The surface this binder covers on a UPF0033 domain-containing protein from unclassified Candidatus Rokubacteria is mostly helical, with contributions from loops. It offers a hydrophobic patch and several arginines.

Target sequence: MPLGTDRKIDCLGLFCPVPILRVRDAMRQMQPGQVLEMISDDPASPADMQGWAARSGHELLEIDRTGAAFRFVVRKSR

The starting design is an 89-residue minibinder: SDEDEAEREFFREAEDLLDELEDLFEKAREGELTREEVLEAIERIERRLAKLIEKARHFSPRARRRARRLWRRFFEVLDAIDLLAEAQD

The two are predicted to dock like this:
Amino acid sequence: MPLGTDRKIDCLGLFCPVPILRVRDAMRQMQPGQVLEMISDDPASPADMQGWAARSGHELLEIDRTGAAFRFVVRKSR
Amino acid sequence: SDEDEAEREFFREAEDLLDELEDLFEKAREGELTREEVLEAIERIERRLAKLIEKARHFSPRARRRARRLWRRFFEVLDAIDLLAEAQD
């Protein structure tokens, strides 16, 4: 089931670890409970996002794969 | 070679920046800095980190794999500092 998103960032063509820098910046501009969608085609992004979510305590709700692209859905916990 | 030298200089610079970040973590943990001082230092370090990431983009596959381990460590420390800064409220 797709979740509604409050913020979407496009990281296609960006390489590790640039998508994580973008996610960190977006999260600073969001409120707790809001949902971020990030799209990346870097094969390192799933591991980077899982690590970041575990360390930060934000909820990584979905990782969807379509061809070479990945779609991440994260809820800001704080 | 000139390429090998450039990669070595890059890793020295990256390791020095990581040492600076780890020092920031220790100062923040010990309460030596205000929240604003911590956040300003993070911003400075992130700008320098972004420049290093761009430099490494065109390095050899071996150098890029080594750099990935450094980037992972950077984010481990950065995320830990973020939590400390928020807890000071």
């Amino acid at each position: 089931m797709p979740l509604g998103t409050d913020r979407k960032i496009d990281c296609l063509g960006l390489f590790c670890p640039v998508p994580i820098l973008r996610v960190r910046d977006a999260m600073r501009q969001m409120q707790p409970g809001q949902v971020l969608e990030m799209i990346s085609d870097d094969p390192a992004s799933p591991a980077d996002m899982q690590g970041w979510a575990a360390r930060s305590g934000h909820e990584l709700l979905e990782i969807d794969r379509t061809g070479a692209a990945f779609r991440f859905v994260v809820r800001k916990s704080r | 070679s000139d390429e090998d030298e450039a990669e070595r200089e890059f890793f020295r610079e990256a390791e020095d920046l990581l040492d600076e970040l780890e020092d920031l973590f220790e100062k923040a943990r010990e309460g030596e800095l205000t929240r604003e001082e911590v956040l300003e230092a993070i911003e400075r370090i992130e700008r320098r980190l972004a420049k290093l990431i761009e430099k490494a983009r065109h390095f050899s596959p071996r150098a890029r794999r080594r750099a990935r381990r450094l980037w992972r460590r950077f984010f481990e420390v950065l995320d830990a500092i973020d939590l400390l800064a928020e807890a000071q409220d």

All structures here are computed, and every effect on binding is a prediction drawn from them rather than a measurement.

The binder meets the target with helix 2, carrying Glu46, Ile53 and Arg57, and helix 3, whose contacts run from Trp71 to Glu86. Every mutation is in the binder, and each mutant is compared with its parent, the best design so far.

Q: Glu86, on helix 3, forms a salt bridge with Arg78 in a target loop. If we make Glu86Asp, do we lose affinity?

A: No, we are predicted to gain it. Aspartate keeps the salt bridge and also packs against that arginine, so the shorter acid may allow a snugger fit. Glu86Asp is carried forward.

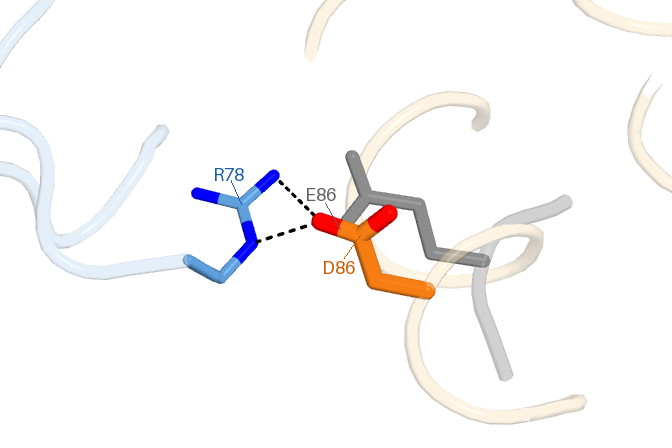
Glu86Asp beside target Arg78, with the old side chain gray, the new one orange and the target blue. These views use one predicted model apiece and draw its polar contacts as dashes; a bond that most other predictions lack is treated as absent in the text.

Q: Glu46, on helix 2, rests against target Leu21 and forms salt bridges with target Arg24 and Arg28. Is the Glu46Asn mutant a stronger binder than the parent?

A: No, it is predicted to be far weaker. Asparagine makes no lasting contact, and binder Glu43 also loses its salt bridge to target Arg28. A shorter, neutral side chain probably lacks the reach and charge these arginines favor.

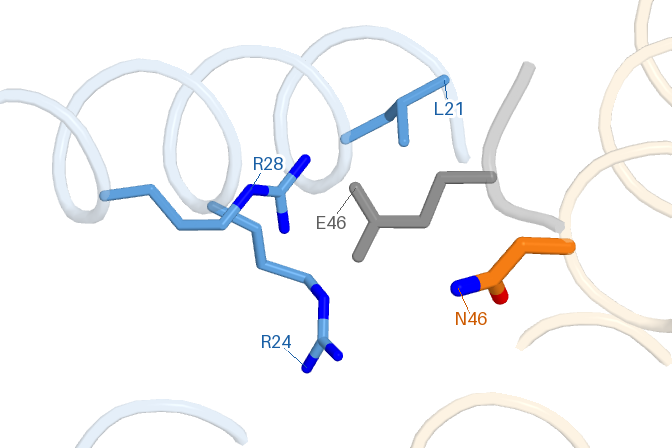
Glu46Asn with target Leu21, Arg24 and Arg28.

Q: Binder Arg57 lies against target Phe15, and binder Leu78 against target Arg24. Is Arg57Ile with Leu78Met harmful or helpful to the complex?

A: Harmful, in the model. Methionine still meets target Arg24, but isoleucine loses hold of target Phe15. Arginine's long side chain may suit that aromatic ring, although this mutant alone cannot separate the two mutations.

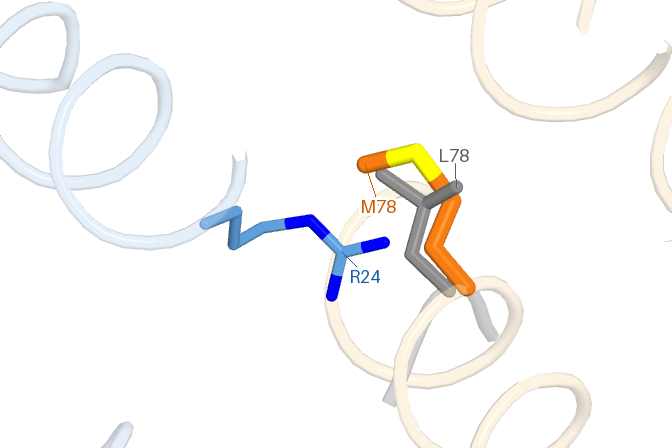
Leu78Met beside target Arg24.

Q: On helix 2, Glu43 pairs with target Arg28, while Glu46 engages target Leu21, Arg24 and Arg28. Are Glu43Met and Glu46Gln together likely to hurt the interaction?

A: Yes, they are predicted to hurt it badly. Methionine finds no steady partner. Glutamine still touches target Leu21 and hydrogen bonds to target Arg24, Asp25 and Arg28. Neutral hydrogen bonds seem a poor substitute for salt bridges here, though both acids are removed at once.

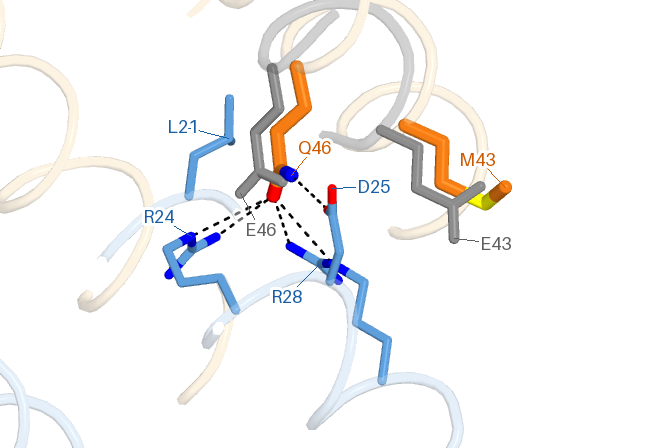
Glu43Met and Glu46Gln with target Leu21, Arg24, Asp25 and Arg28.

Q: Binder Ala50 only grazes target Leu21, and binder Arg68 has no consistent target contact. With Ala50Leu and Arg68Lys, would the complex be more or less stable?

A: More stable, by prediction. Leucine reaches from helix 2 to target Val18 and Leu21, while lysine stays unengaged. Covering more hydrophobic surface is the likely explanation, although neither mutation is tested alone. Both join Glu86Asp in the new parent.

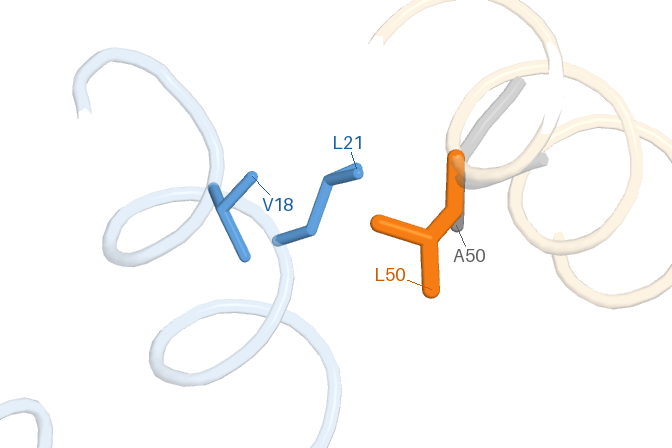
Ala50Leu with target Val18 and Leu21.

Q: Binder Ile42 brushes target Arg24 and Arg28, the arginines that binder Glu46 pairs with. If we introduce Ile42Leu and Glu46Arg, should we expect the binder to improve?

A: No, expect a steep decline. The leucine has no regular contact. The new arginine forms a salt bridge with target Asp25 but sits close to target Arg28. Repulsion there, added to the lost glutamate pairings, probably outweighs the new attraction.

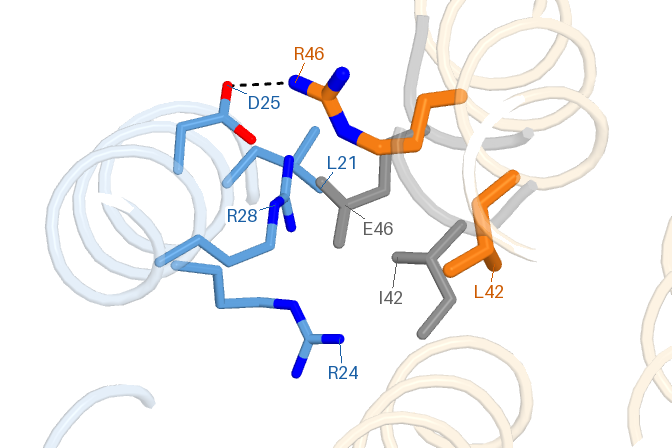
Ile42Leu and Glu46Arg with target Leu21, Arg24, Asp25 and Arg28.

Q: On helix 2, Ile53 sits against the target's loop residues Phe15 and Pro17, and Glu54 just reaches that phenylalanine. If we make Ile53Val and Glu54Phe, do we lose affinity?

A: Yes, predicted affinity falls. Valine keeps only target Pro17, the added ring finds no stable contact, and binder Arg57 also leaves target Phe15. A looser hold on this loop may explain the decline.

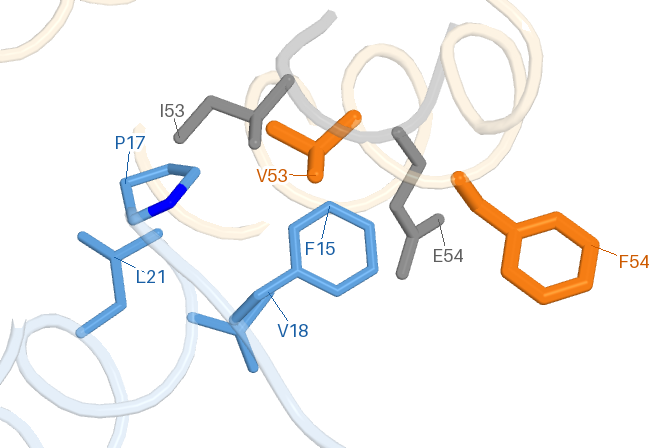
Ile53Val and Glu54Phe with target Phe15, Pro17, Val18 and Leu21.

Q: Phe75, on helix 3, spans target Pro17, Ile20, Leu21 and Arg24. Does the Phe75Ile mutant bind more strongly than the parent?

A: No, its computed binding is weaker. Isoleucine retains the hydrophobic partners but misses target Arg24, and binder Glu46 slips off target Leu21. A broad, flat ring seems to fill this site better than a smaller, branched side chain.

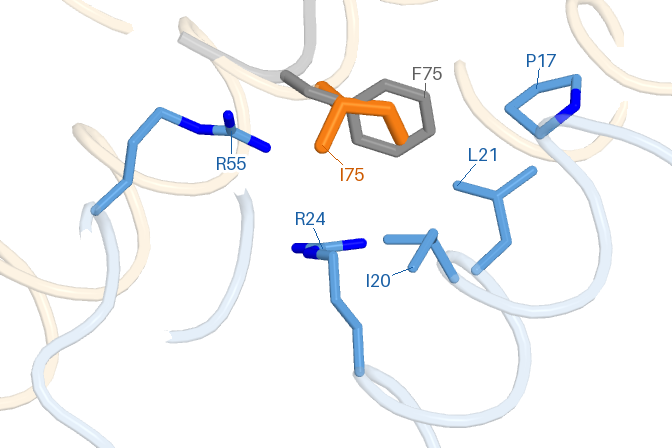
Phe75Ile with target Pro17, Ile20, Leu21, Arg24 and Arg55.

Q: Binder Asp86 holds target Arg78 through packing and a salt bridge. Is Asp86Tyr harmful or helpful to the complex?

A: Very harmful, the prediction says. Tyrosine lies against the arginine without pairing with its charge, and farther away binder Ile53 and Arg57 lose target Phe15. The acid may help anchor the whole binder in position.

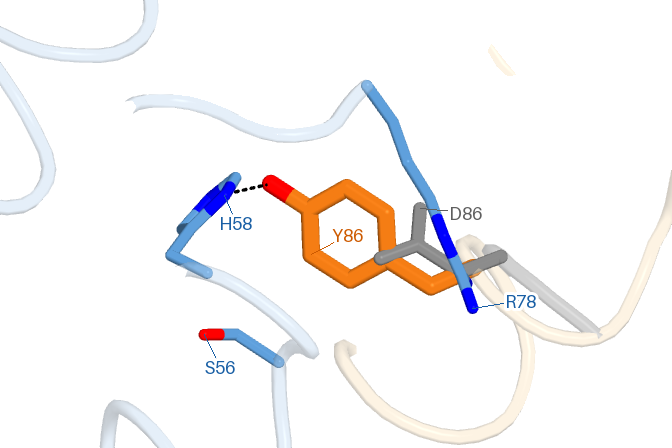
Asp86Tyr with target Ser56, His58 and Arg78, the old binder superimposed on the new pose.

Q: Leu83, also on helix 3, leans on the same target Arg78. Is Leu83Gln likely to hurt the interaction?

A: Yes, a large loss is expected. Glutamine gives up that packing for a hydrogen bond to the backbone of target Arg55. Arginine has a nonpolar stem that leucine can cover, and the hydrogen bond probably fails to repay both the lost packing and the cost of taking an amide out of water.

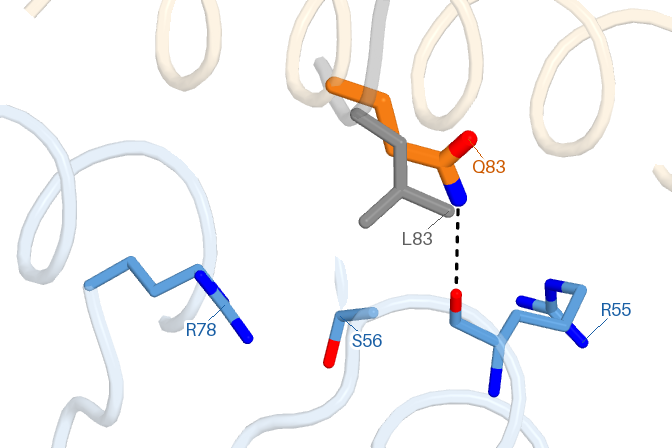
Leu83Gln with target Arg55, Ser56 and Arg78.

Q: Binder Leu78 touches target Arg24. If Leu78Met goes in by itself, would the complex be more or less stable?

A: About equally stable, as modeled, so the parent stays. Methionine makes only glancing contact with target Leu21 and Arg24. This tolerance suggests that Arg57Ile caused the earlier decline when the two were combined, though the parent has since changed.

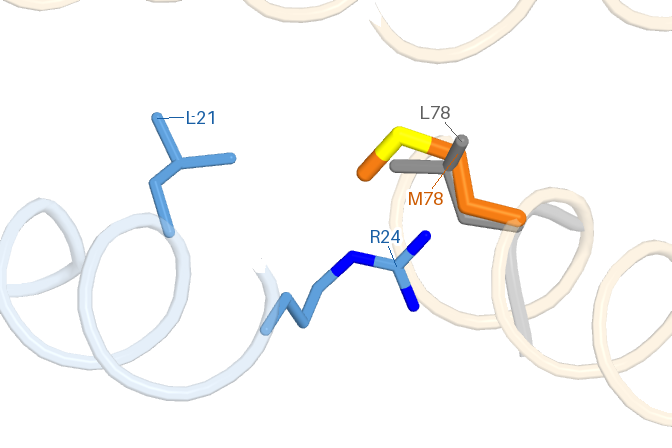
Leu78Met with target Leu21 and Arg24.

Q: Binder Ile42 lightly touches target Arg24 and Arg28, and binder Leu83 rests on target Arg78. Should we expect improvement from Ile42Leu with Leu83Ser?

A: No, expect a much poorer binder. The new leucine only skims target Arg28, and serine makes no sustained contact. The mutations are not separated here, but the result echoes Leu83Gln and again suggests that binder position 83 needs nonpolar bulk.

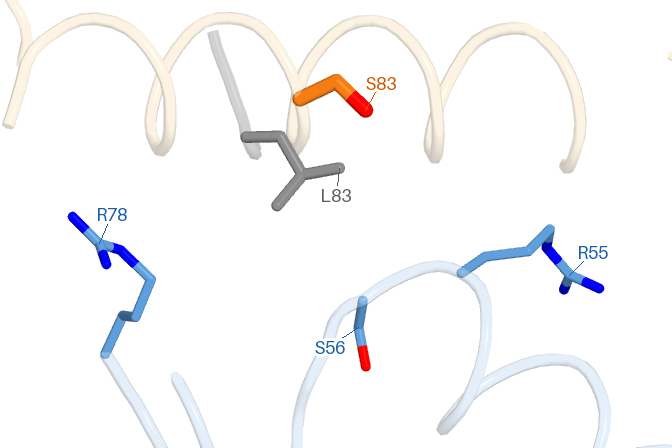
Leu83Ser with target Arg55, Ser56 and Arg78.

Q: Binder Glu43 has a salt bridge to target Arg28, while binder Leu83 meets target Arg78. If we make Glu43Asp and Leu83Gln, do we lose affinity?

A: Yes, computed affinity drops. Aspartate ends up near the like charge of target Asp25, and glutamine again trades packing for a hydrogen bond to the backbone of target Arg55. Both look unfavorable, yet the loss is milder than with Leu83Gln alone, which the contacts do not explain.

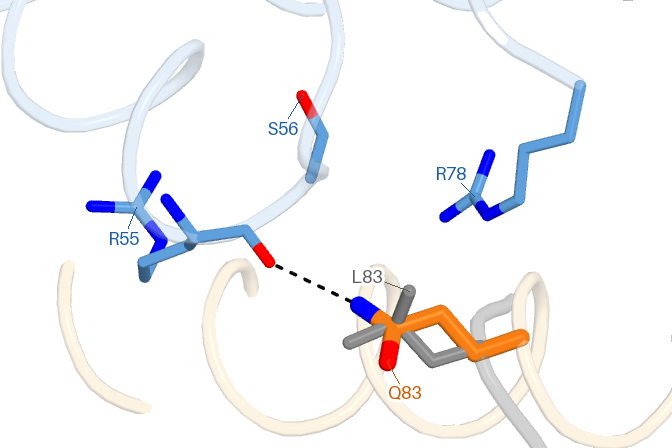
Leu83Gln near target Arg55, Ser56 and Arg78.

Q: The ring of binder Phe75 covers target Pro17, Ile20, Leu21 and Arg24. Is the Phe75Val mutant a stronger binder than the parent?

A: No, it is modeled as weaker. Valine scarcely reaches target Pro17, Ile20, Leu21 and Arg55, and binder Glu46 and Leu50 lose their packing against target Leu21. As with isoleucine, a smaller side chain appears to underfill the site and unsettle neighboring contacts.

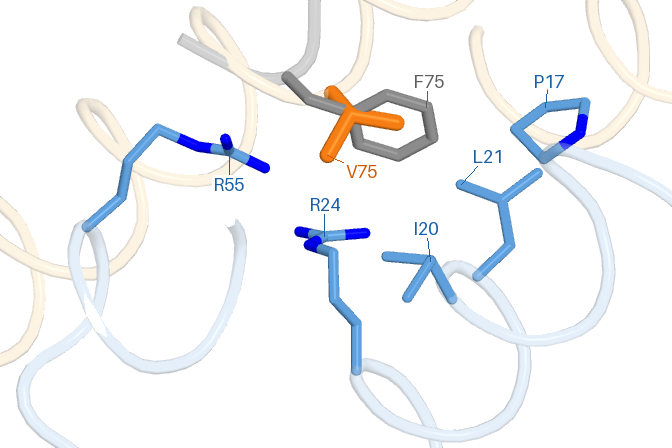
Phe75Val with target Pro17, Ile20, Leu21, Arg24 and Arg55.

Q: Back on helix 2, Glu43 pairs its charge with target Arg28. Is Glu43Ile harmful or helpful to the complex?

A: Helpful, by prediction. The salt bridge disappears and isoleucine only brushes target Arg28, but binder Leu39 now settles against that arginine. Perhaps the bridge adds little while binder Glu46 already supplies a countercharge, so nonpolar packing serves better. Glu43Ile is carried forward.

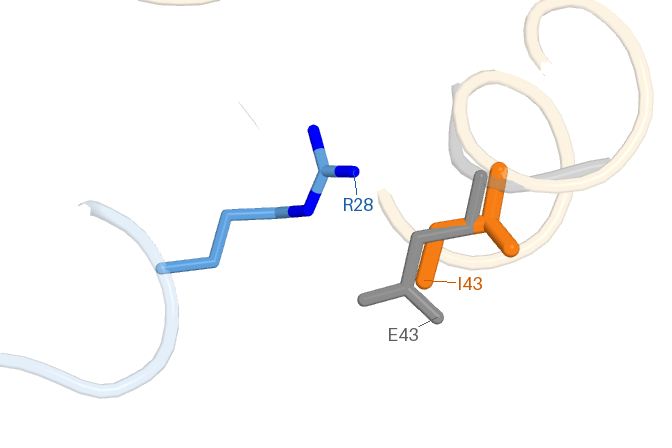
Glu43Ile beside target Arg28.

Q: Binder Leu50 covers target Val18 and Leu21, and binder Ile53 covers target Phe15 and Pro17. Are Leu50Tyr and Ile53Met likely to hurt the interaction?

A: Yes, severely, according to the model. Methionine keeps isoleucine's partners and adds target Val18, but tyrosine loses target Leu21. Binder Phe75 loses it too, and binder Arg57 parts from target Phe15. The larger or longer side chains may shift the binder out of its close fit.

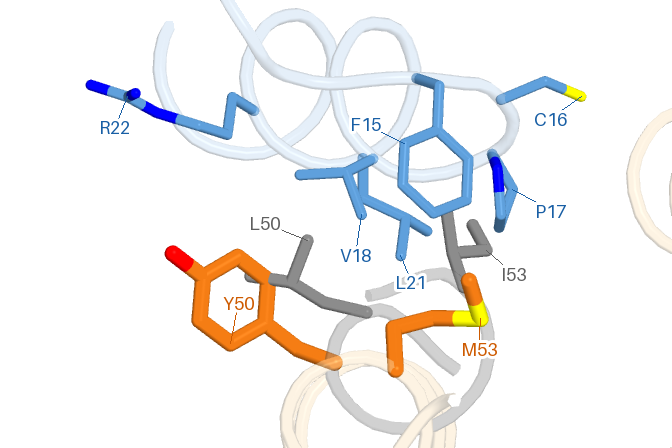
Leu50Tyr and Ile53Met with target Phe15, Pro17, Val18 and Leu21, the old binder superimposed on the new pose.

Q: Binder Glu46 still touches target Leu21 and bridges target Arg24 and Arg28. With Glu46Tyr, would the complex be more or less stable?

A: Far less stable, by prediction. The binder cannot be placed reliably on the target, so no new contacts can be trusted. Losing the negative charge is a plausible cause, consistent with the other replacements here.

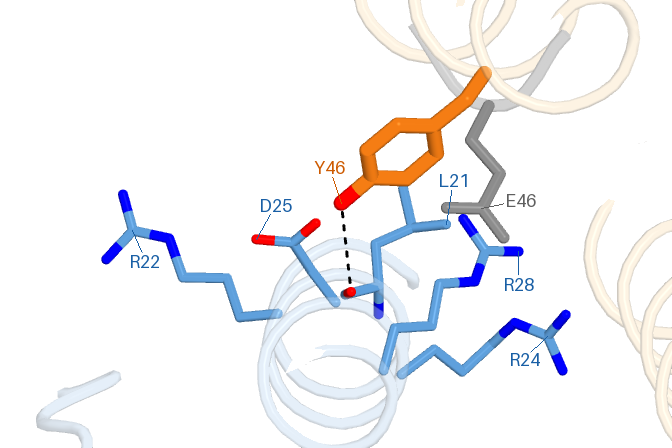
Glu46Tyr with target Leu21, Arg22, Arg24, Asp25 and Arg28.

Q: Binder Glu46 has those same partners, and binder Glu54 makes faint contact with target Phe15. If we introduce Glu46Met and Glu54Asn, should we expect the binder to improve?

A: No, expect a large decline. The modeled arrangement is again too uncertain to interpret. Methionine offers length without charge, so the missing acid at position 46 is the likelier cause, although Glu54Asn may contribute.

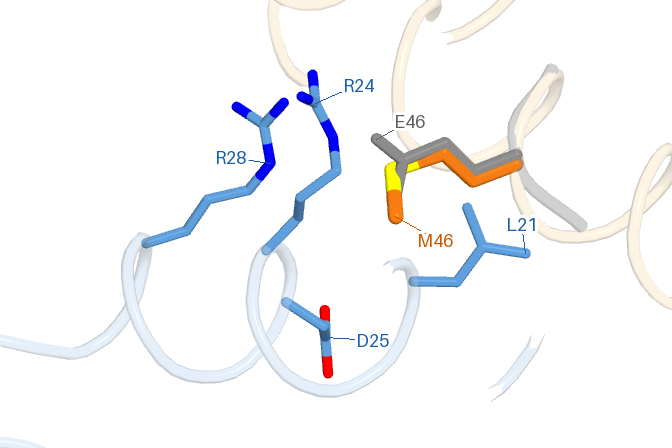
Glu46Met with target Leu21, Arg24, Asp25 and Arg28.

The best design overall carries Glu43Ile, Ala50Leu, Arg68Lys and Glu86Asp. It is predicted to bind far better than the starting design, and its interface is modeled with confidence.

Final sequence: SDEDEAEREFFREAEDLLDELEDLFEKAREGELTREEVLEAIIRIERRLLKLIEKARHFSPRARRRAKRLWRRFFEVLDAIDLLADAQD

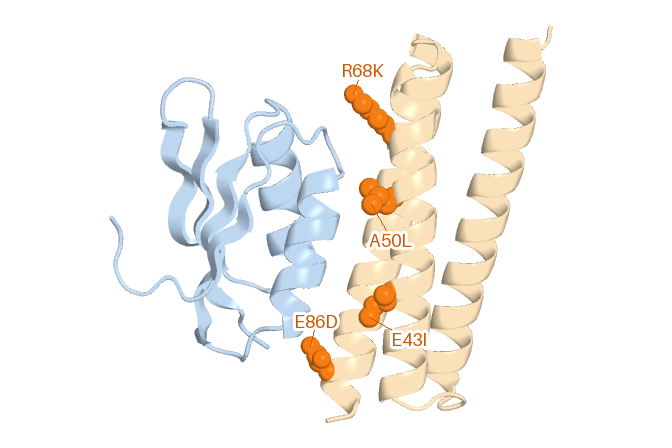
The final complex, with the target pale blue, the binder pale orange and the side chains that differ from the start as orange spheres.

For this target, the predictions favor close hydrophobic packing alongside acids aimed at particular arginines. The clearest preference is glutamate at binder position 46, pairing with target Arg24 and Arg28: every mutant that replaces it fares far worse. Target Arg78 is best served by aspartate at binder position 86 and leucine at 83. Binder Asp79 pairs with target Arg24 and Arg55, and binder Asp82 with target Arg24, though neither is tested by mutation. Some salt bridges are dispensable, since isoleucine outperforms glutamate at binder position 43.

Across the target's hydrophobic patch, from Phe15 to Leu21, the predictions favor a broad ring at binder position 75. With less certainty, because the evidence comes from paired mutations, they also favor leucine at 50, isoleucine at 53 and arginine at 57. Binder position 78 accepts leucine or methionine. The changes to avoid in the binder are a neutral or positive residue at 46, a smaller side chain at 75, a polar one at 83, tyrosine in place of the acid at 86, and a larger residue at 50 combined with a longer one at 53.